# A Nanobody Against a Bacterial Transcriptional Regulator: A Walk-Through of Candidate Changes

The target was a transcriptional regulator from Pseudomonadota, possibly a single domain of the full protein. Regulators of this kind bind DNA and control whether genes are switched on.

Target sequence: MKIAELEKSAEEAASLLTAMANIKRLMILCNLLEQDLTVGVLAERVQLAQSPLSQHLSKLRALGLVKARRDGQLVHYSLASDAVRQVIATLYGIYCEPQD

The site considered here was built from two stretches of the target. The first ran from Leu32 to Asp36, where the end of a helix passed into a loop. The second ran from Asp82 to Asp100, mostly helix with a loop at its end. The surface was mixed: Leu33, Ala89, Tyr92 and Ile94 offered greasy contact, Glu34, Asp36, Asp82, Glu97 and Asp100 carried negative charge, and Arg85 carried positive charge.

The binder was a nanobody, a single antibody domain that usually meets its target through three loops, CDR1, CDR2 and CDR3. Residues are numbered sequentially along each chain as shown, not by an antibody scheme.

Starting binder sequence: EVQLAESGGGLVEPGGSLRLSCAASGRVFTIIRMGWGRQAPGKQRELVATIGLNGKTNYVDSVKGRFTISRDNAKNTVYLQMNSLKPEDTAVYYCNAKSVGSGSGFTDSWGQGTQVTVSS

Predicted starting complex, target first:
Amino acid sequence: MKIAELEKSAEEAASLLTAMANIKRLMILCNLLEQDLTVGVLAERVQLAQSPLSQHLSKLRALGLVKARRDGQLVHYSLASDAVRQVIATLYGIYCEPQD
Amino acid sequence: EVQLAESGGGLVEPGGSLRLSCAASGRVFTIIRMGWGRQAPGKQRELVATIGLNGKTNYVDSVKGRFTISRDNAKNTVYLQMNSLKPEDTAVYYCNAKSVGSGSGFTDSWGQGTQVTVSS
């Protein structure tokens, strides 16, 4: 791989990792691995008021880690891509899966 | 989905040993846990041993100290070493995998099973 191509790939990966480098955003992403969730349910699960949660979701959405879907009057969030799902599944399997 | 292929069952005398193996294949992003369950006649299937992506293991009390689960991540293969077998261990043993693929949620997959019989 040429150095210019490696640098472009590293910039994309670093952007994704930077968006994930926050405890609450990781908790949001891990919950979305398990199921698509509304803002209200996410707020309860990650113990945030809805305004701070919306700021995190906006950052995640802008960086391509989550997507939103309207279902009636509710907005559901999900992981944005299979690539994001693969990364989060690996982290979940390492840190979150129950053990002895 | 994950496809699971078990082998290694058979007939053994009390106190004997068997080693089960299970190869996983198929379209998933990550297999986050593998394990073994068993179902004795007239009973519900129970998970008896699991191993996580980080290599940590869990066992039910009835097999702890006698059974050892291990995993070869390069081959997506899990093994169950069963020592000091008792008639109470007689069951169909099923390979199990918890995995993540496309879409939300986890998939819990089971193999076809391999018979283990412990009898004089």

Every structure and every outcome below was computed, not measured. When a candidate is said to bind better or worse, that is a model's forecast, and nobody knows whether any of these proteins binds. Each candidate was compared with the parent sequence, meaning the best design up to that point. At the outset the model could not place the parent sequence on the target with any confidence, so its contacts were unknown.

Candidate 1. Three changes were made together: F29Y in CDR1, N54S in CDR2 and G101R in CDR3. They added a hydroxyl to an aromatic ring, shortened a polar side chain, and put a large positive charge where there had been no side chain. What the old residues touched could not be said. The candidate was a poorer predicted binder, and the parent sequence was kept. The new residues had no reliable placement either, so the contacts offer no explanation, and the three effects cannot be separated.

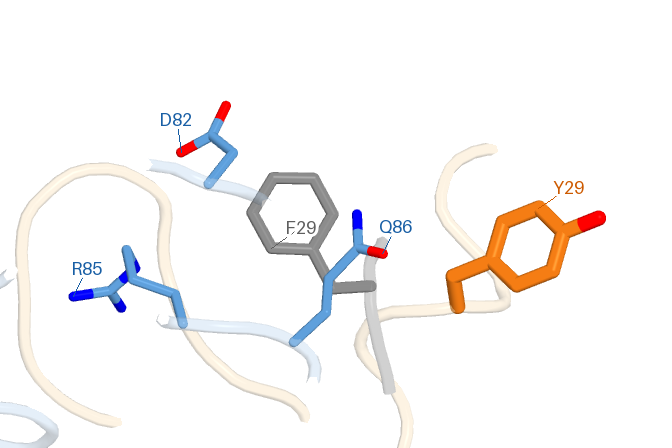
Close-up of F29Y near target residues Asp82, Arg85 and Gln86, with the old side chain in gray, the new one in orange and the target's residues in blue. These views use one predicted model apiece and draw its polar contacts as dashes; the text counts only contacts that most of the models share.

Candidate 2. The next set was L53P and T57A in CDR2 with V100P in CDR3. Two of the three brought in proline, which stiffens a backbone, and the third trimmed a threonine to alanine. Again the old contacts were unknown. This combination was predicted to bind worse than the parent sequence, which stayed in place. Stiffened loops may have been part of the cause, but without a dependable pose that remains a guess.

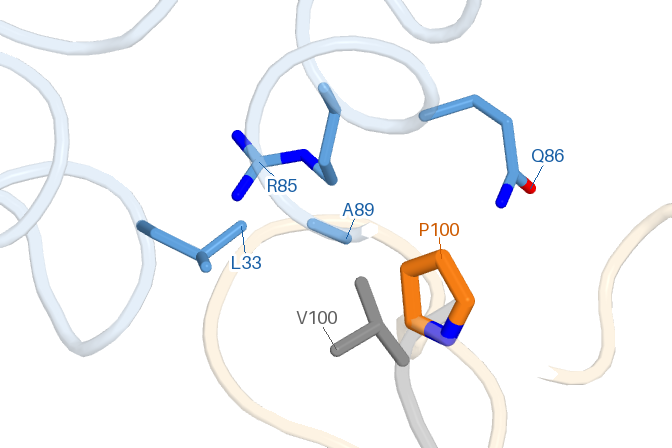
Close-up of V100P near target residues Leu33, Arg85, Gln86 and Ala89.

Candidate 3. A single change, K56R, swapped one long, positively charged side chain in CDR2 for another. The old lysine had no dependable contacts to report. The change was predicted to be neutral, and the parent sequence was left as it was. Arg56 made no lasting contact with the target in the model. Because the charge was preserved, a small effect is unsurprising.

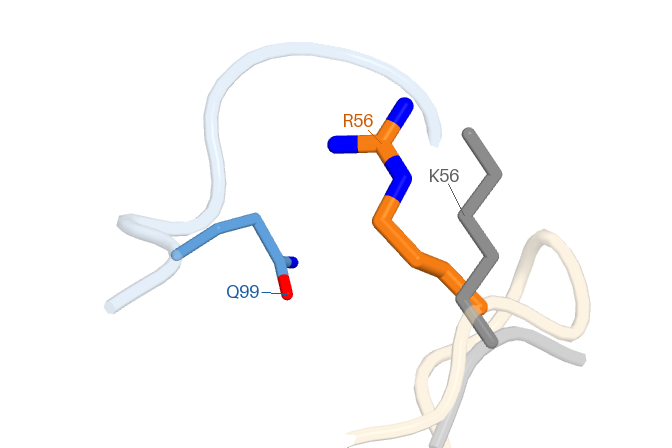
Close-up of K56R near target residue Gln99.

Candidate 4. N54G removed the whole side chain of Asn54 in CDR2, whose earlier surroundings were unknown. The result was a large predicted gain, and N54G was carried forward into the parent sequence. The binder could now be placed with confidence, and Gly54 itself only grazed the target's Gly93 and Ile94. Since glycine has no side chain, it may have let this part of the loop sit close to the helix, where asparagine would have been bulkier.

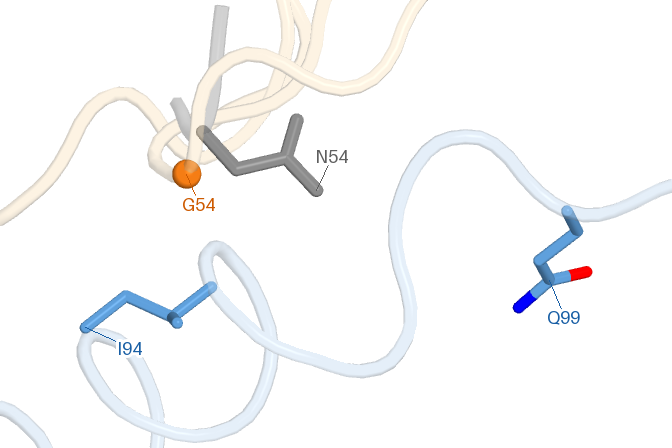
Close-up of N54G near target residues Ile94 and Gln99.

Candidate 5. Three changes were tried on the new parent sequence: I32N in CDR1, L53F in CDR2 and G103L in CDR3. Ile32 had lain against the target's Ala89, Tyr92, Gly93 and Glu97. Leu53 had covered Thr90, Gly93 and Ile94 and shared a backbone-to-backbone hydrogen bond with Gly93, while Gly103 had only brushed Arg85. Together the changes were a large predicted loss, and none was kept. The confident placement disappeared. Replacing greasy Ile32 with polar asparagine probably hurt, but the other two changes could have contributed as much.

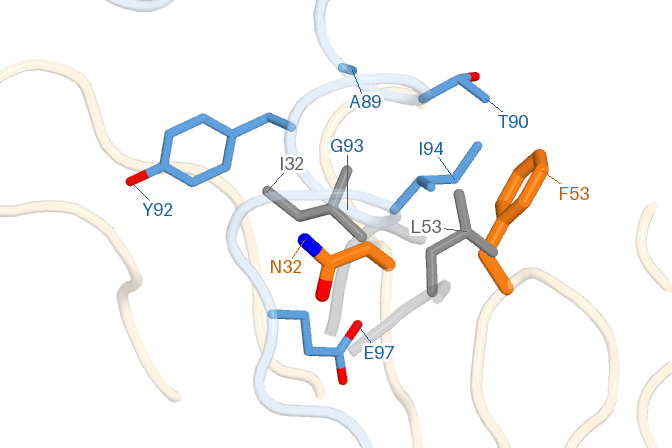
Close-up of I32N and L53F near target residues Ala89, Thr90, Tyr92, Gly93, Ile94 and Glu97.

Candidate 6. K56R was tried again, this time on a parent sequence with a defined pose. Lys56 had used its side chain to hydrogen-bond to the backbone of the target's Tyr95. The swap was predicted to be neutral, and lysine stayed. Arg56 reached the backbone of Tyr95, Glu97 and Pro98, and Phe29 in CDR1 newly rested against Arg85. The extra hydrogen bonds brought no predicted benefit, perhaps because both residues already supplied a long, positively charged side chain.

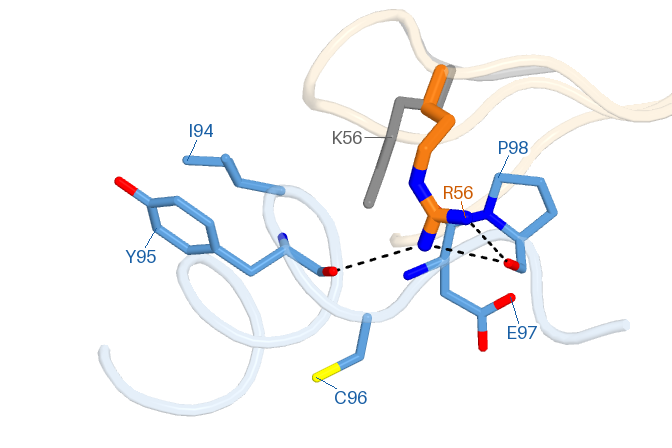
Close-up of K56R near target residues Ile94, Tyr95, Cys96, Glu97 and Pro98.

Candidate 7. S104Y put a large aromatic residue into CDR3. Ser104 had sat against the target's Gln35 and hydrogen-bonded to Asp36. The candidate was predicted to bind worse, so serine was retained. Tyr104 lay against Asp36 but no longer against Gln35. Elsewhere, Lys56 gained contact with Pro98 and the backbone of Gly101 bonded to Arg85, while Val100 lost Arg85 and Gly105 lost its backbone pairing with Leu33. The likeliest reason is size: tyrosine may have pushed the neighboring loop out of place.

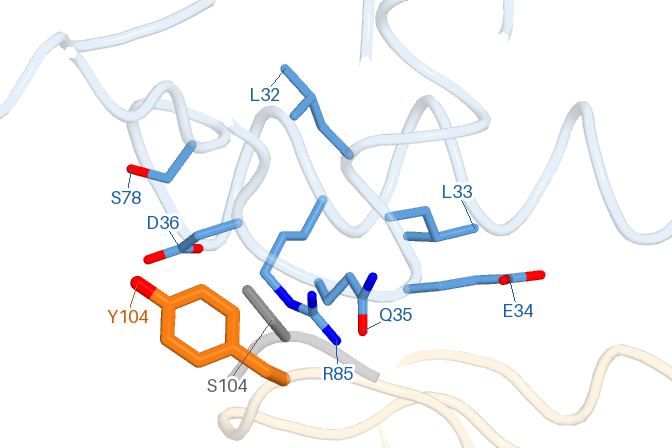
Close-up of S104Y near target residues Leu32, Leu33, Glu34, Gln35, Asp36, Ser78 and Arg85.

Candidate 8. K56R returned alongside two CDR3 changes, G101V and S102E. Lys56 had bonded to the backbone of Tyr95, Gly101 had grazed Arg85, and the backbone of Ser102 had hydrogen-bonded to Arg85. The trio was a poorer predicted binder and was dropped. Arg56 kept the bond to Tyr95 and also touched Pro98, and the backbones of Val101 and Gly105 now bonded to Arg85. Against that, Lys98 lost contact with Glu97 and Ser104 lost Gln35. Glu102 sat near the target's Asp82, and repulsion between the two negative charges may have contributed, though G101V was never tested apart from it.

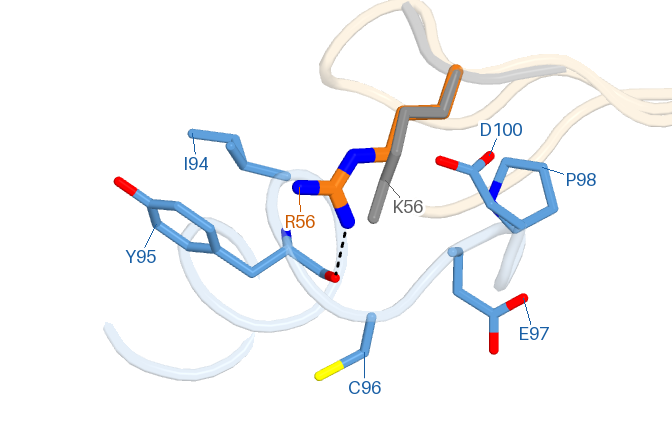
Close-up of K56R near target residues Ile94, Tyr95, Cys96, Glu97, Pro98 and Asp100.

Candidate 9. I32L, K56S and S104A touched all three loops at once. Ile32 had packed among Ala89, Tyr92, Gly93 and Glu97, Lys56 had held the backbone of Tyr95, and Ser104 had met Gln35 and Asp36. This combination was a large predicted loss, and the parent sequence stood. No trustworthy pose remained. Serine is too short to replace lysine's reach, which may be part of the story, but the candidate does not show which change did the damage.

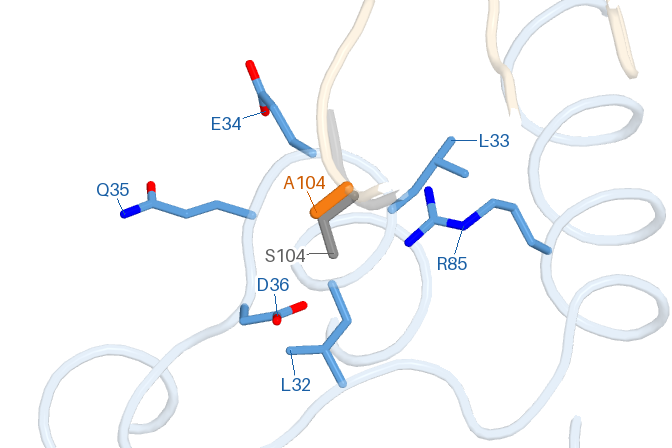
Close-up of S104A near target residues Leu32, Leu33, Glu34, Gln35, Asp36 and Arg85.

Candidate 10. N58K exchanged a short polar residue in CDR2 for a long, positively charged one. Asn58 had rested against the target's Pro98. The change was predicted to be beneficial, and N58K joined N54G in the parent sequence. Lys58 kept the contact with Pro98 and added a side-chain hydrogen bond to the backbone of Gln99. Its greater length probably made that extra contact possible.

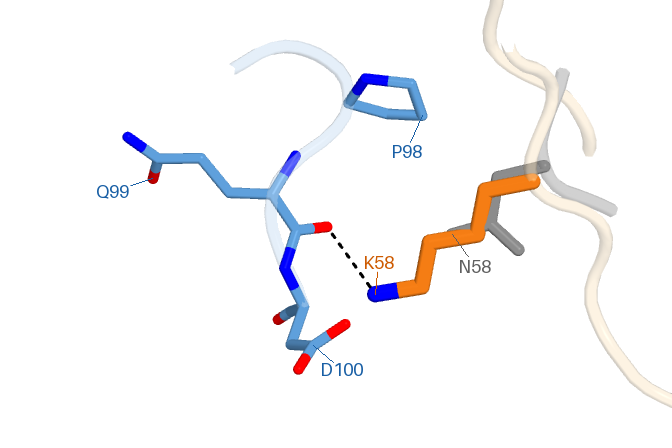
Close-up of N58K near target residues Pro98, Gln99 and Asp100.

Candidate 11. K56R was examined once more, now beside Lys58. Lys56 was still hydrogen-bonded to the backbone of Tyr95. Once again the predicted effect was neutral, and lysine remained. Arg56 made only light contact with Tyr95, Cys96, Glu97 and Pro98. Its contacts had differed from one background to the next while the predicted outcome had not, which suggests that this position tolerates either basic residue.

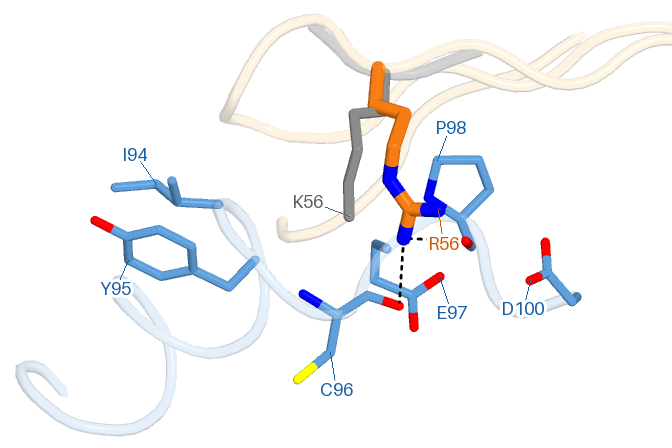
Close-up of K56R near target residues Ile94, Tyr95, Cys96, Glu97, Pro98 and Asp100.

Candidate 12. S104P replaced the CDR3 serine that touched Gln35 and hydrogen-bonded to Asp36. The outcome was no real predicted change, and serine was kept. Pro104 still lay against Gln35 but lost the bond to Asp36. That hydrogen bond was therefore probably not worth much, and a compact residue seems to be acceptable here.

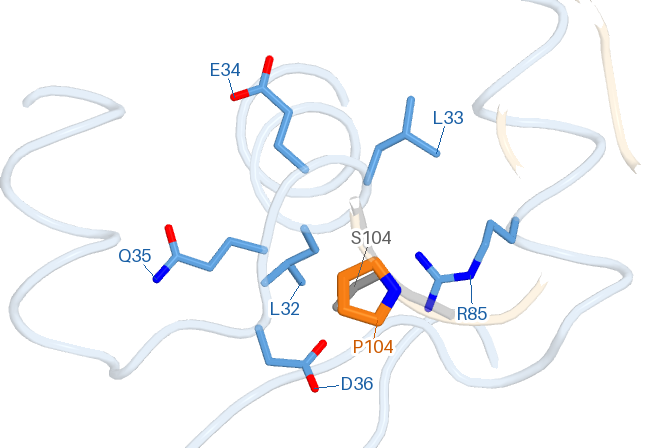
Close-up of S104P near target residues Leu32, Leu33, Glu34, Gln35, Asp36 and Arg85.

Candidate 13. F106S cut a large aromatic side chain in CDR3 down to a small polar one. Phe106 had packed against the target's Leu33, Glu34 and Tyr92. A large predicted loss followed, and phenylalanine stayed. The model no longer found a convincing placement for the binder. Serine is too small and too polar to replace the greasy contact with Leu33 and Tyr92, which is the likely reason.

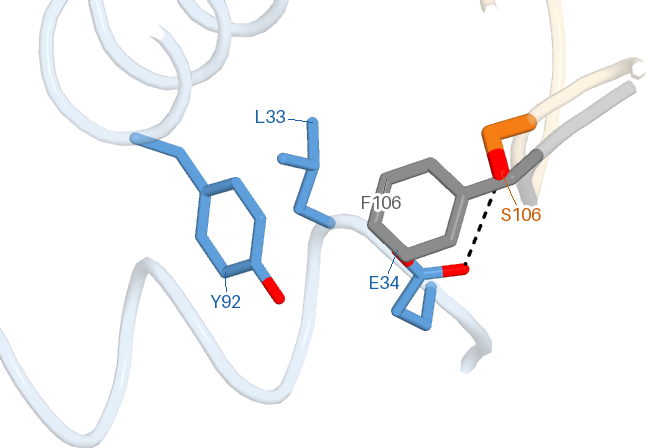
Close-up of F106S near target residues Leu33, Glu34 and Tyr92.

Candidate 14. F29L, in CDR1, exchanged an aromatic residue for a smaller greasy one. Phe29 had leaned on the target's Asp82. Alone, this change was predicted to be strongly deleterious, and it was not adopted. Leu29 made only a backbone hydrogen bond to Gln86. Thr30 lost Ala89, Ile32 lost Glu97 and Val100 lost Leu33. The spread of losses suggests that the binder as a whole sat less well, although the contacts do not say why leucine should cause it.

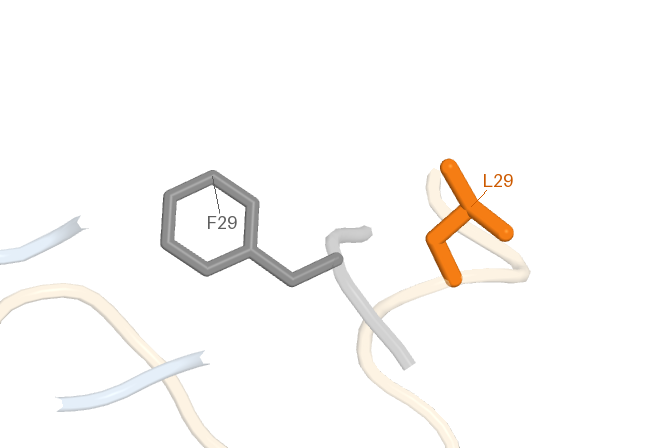
Close-up of F29L, with the old binder laid onto the new pose and no target residue close enough to be drawn.

Candidate 15. V100S made a greasy CDR3 residue polar. Val100 had packed against the target's Leu33, Arg85 and Ala89. The candidate was predicted to bind worse, and valine was retained. Ser100 stayed near the same three residues but touched them only lightly. The smaller, polar side chain probably gave up greasy contact with Leu33 and Ala89.

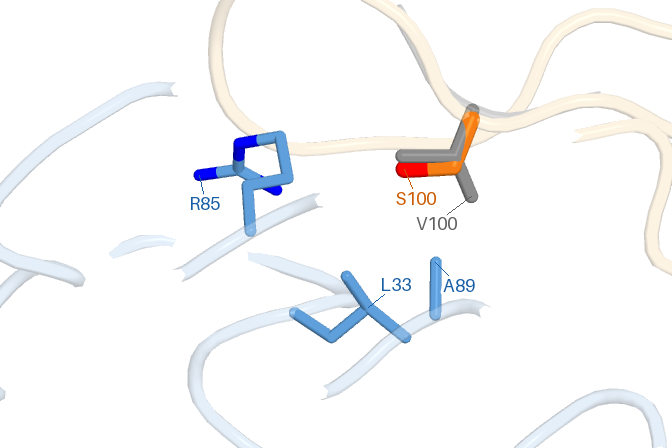
Close-up of V100S near target residues Leu33, Arg85 and Ala89.

Candidate 16. L53I was a subtle change in CDR2, with the same atoms branched differently. Leu53 had covered Thr90, Gly93 and Ile94, with its backbone paired to that of Gly93. Even so, isoleucine was a poorer predicted binder, and leucine stayed. Every one of those contacts was still present with Ile53, so they do not explain the loss. A slightly worse fit of the differently shaped side chain is possible, but unproven.

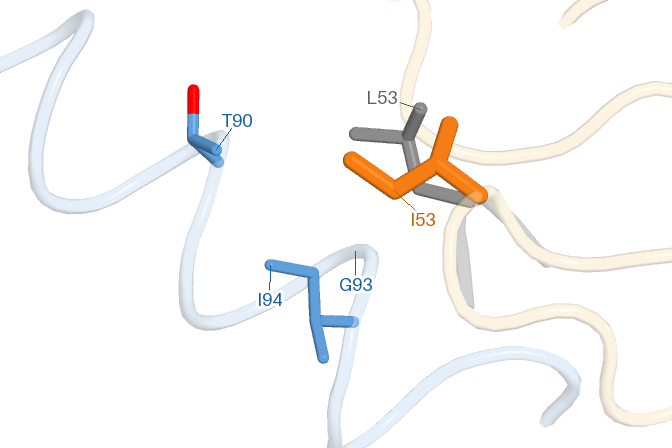
Close-up of L53I near target residues Thr90, Gly93 and Ile94.

Candidate 17. F29L came back, now joined by T30V in CDR1 and K56R in CDR2. Phe29 had touched Asp82, Thr30 had touched Ala89, and Lys56 had bonded to the backbone of Tyr95. Together the three were a predicted gain, and all of them entered the parent sequence. Leu29 packed against Asp82 and Arg85, and Val30 against Gln86 and Ala89. Arg56 hydrogen-bonded to the backbone of Ile94, Tyr95 and Glu97, and Ser102 gained a bond to Asp82. Valine's greasier side chain may suit Ala89, but T30V was never tried alone. F29L had looked harmful by itself and K56R neutral, so the gain belongs to the combination.

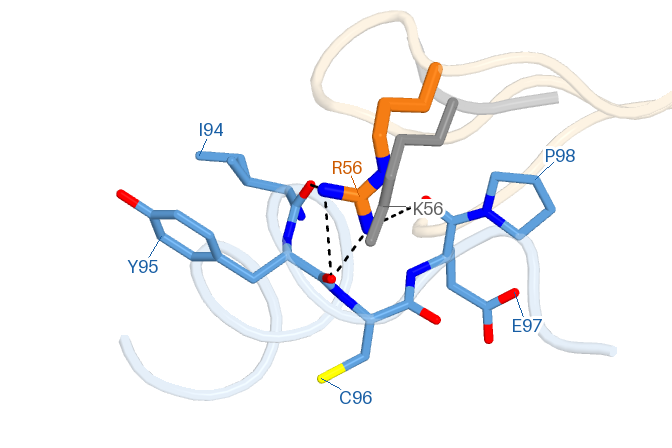
Close-up of K56R near target residues Ile94, Tyr95, Cys96, Glu97 and Pro98.

Candidate 18. G55E placed a negative charge in CDR2, where Gly55 had made no lasting contact with the target. It was predicted to be neutral, and glycine was kept. Glu55 found no steady partner either. A side chain that does not meet the target would be expected to matter little.

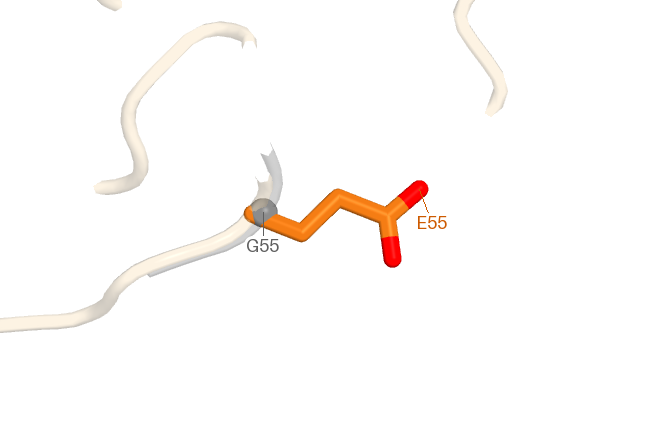
Close-up of G55E, with no target residue close enough to be drawn.

Candidate 19. G52L filled a bare CDR2 position with a bulky greasy side chain. Gly52 had skimmed the target's Gly93, Glu97 and Pro98. The change was a large predicted loss, and the parent sequence was left alone. Leu52 packed against Glu97 and Gln99, and Thr50, Arg56 and Lys58 all made new contacts with Gln99. Meanwhile Ile32 lost Ala89 and Glu97, and Arg33 lost its packing on Glu97. Leucine was probably too large for so close an approach and shifted the binder off its better contacts.

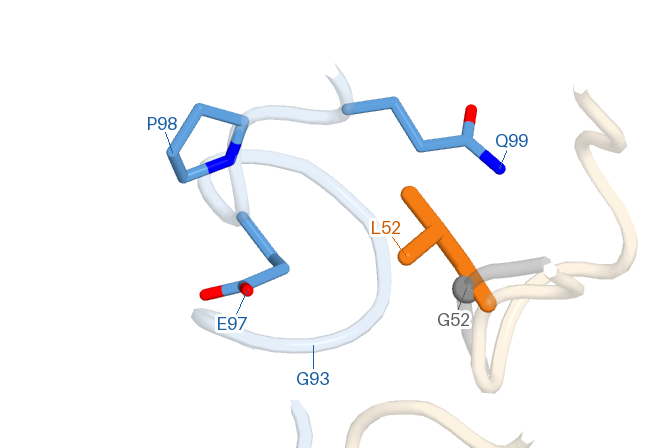
Close-up of G52L near target residues Gly93, Glu97, Pro98 and Gln99.

The overall best design was therefore the parent sequence after candidate 17, carrying F29L, T30V, N54G, K56R and N58K. It was predicted to bind far better than the starting binder, in a confident modelled pose.

Final binder sequence: EVQLAESGGGLVEPGGSLRLSCAASGRVLVIIRMGWGRQAPGKQRELVATIGLGGRTKYVDSVKGRFTISRDNAKNTVYLQMNSLKPEDTAVYYCNAKSVGSGSGFTDSWGQGTQVTVSS

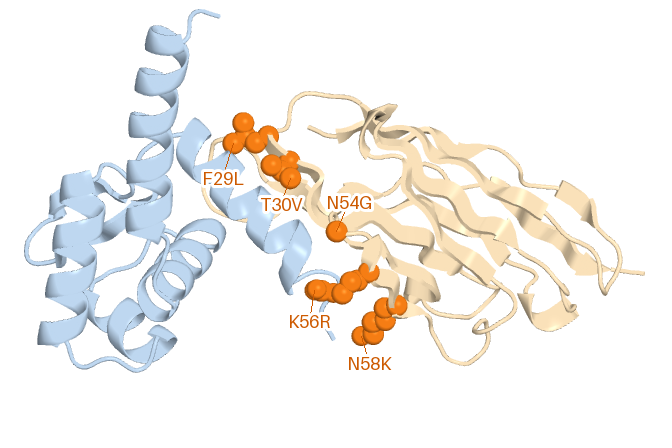
The whole final complex, with the target in pale blue, the binder in pale orange and the side chains that differ from the start shown as orange spheres.

What this target wants, as far as the predictions go, is a greasy core framed by basic residues. In CDR3, they favor a large aromatic at Phe106 against Leu33 and Tyr92, and a greasy residue at Val100 against Leu33 and Ala89. In CDR2, they favor leucine at position 53, with even isoleucine predicted to be worse. Ile32 fills a similar greasy role in CDR1, but its replacements were only tested in company, so its own importance is less certain.

Around Glu97 and the end of the helix, the predictions favor long, basic side chains. Lys58 improved on asparagine, and position 56 accepted lysine or arginine equally when changed alone. In the final model, the binder's Arg33 and Lys98 also form salt bridges with Glu97, though neither was ever varied.

Small residues matter where the loops come close. Glycine is favored at positions 52 and 54, and a compact residue at 104, where proline matched serine but tyrosine did not. The things to avoid are bulk at 52 or 104 and polar replacements at 100 or 106. A negative charge at 102, near Asp82, is also suspect, though it was only tested with other changes. Leu29 and Val30 are best treated as a set with Arg56, since leucine at 29 was predicted to be harmful alone.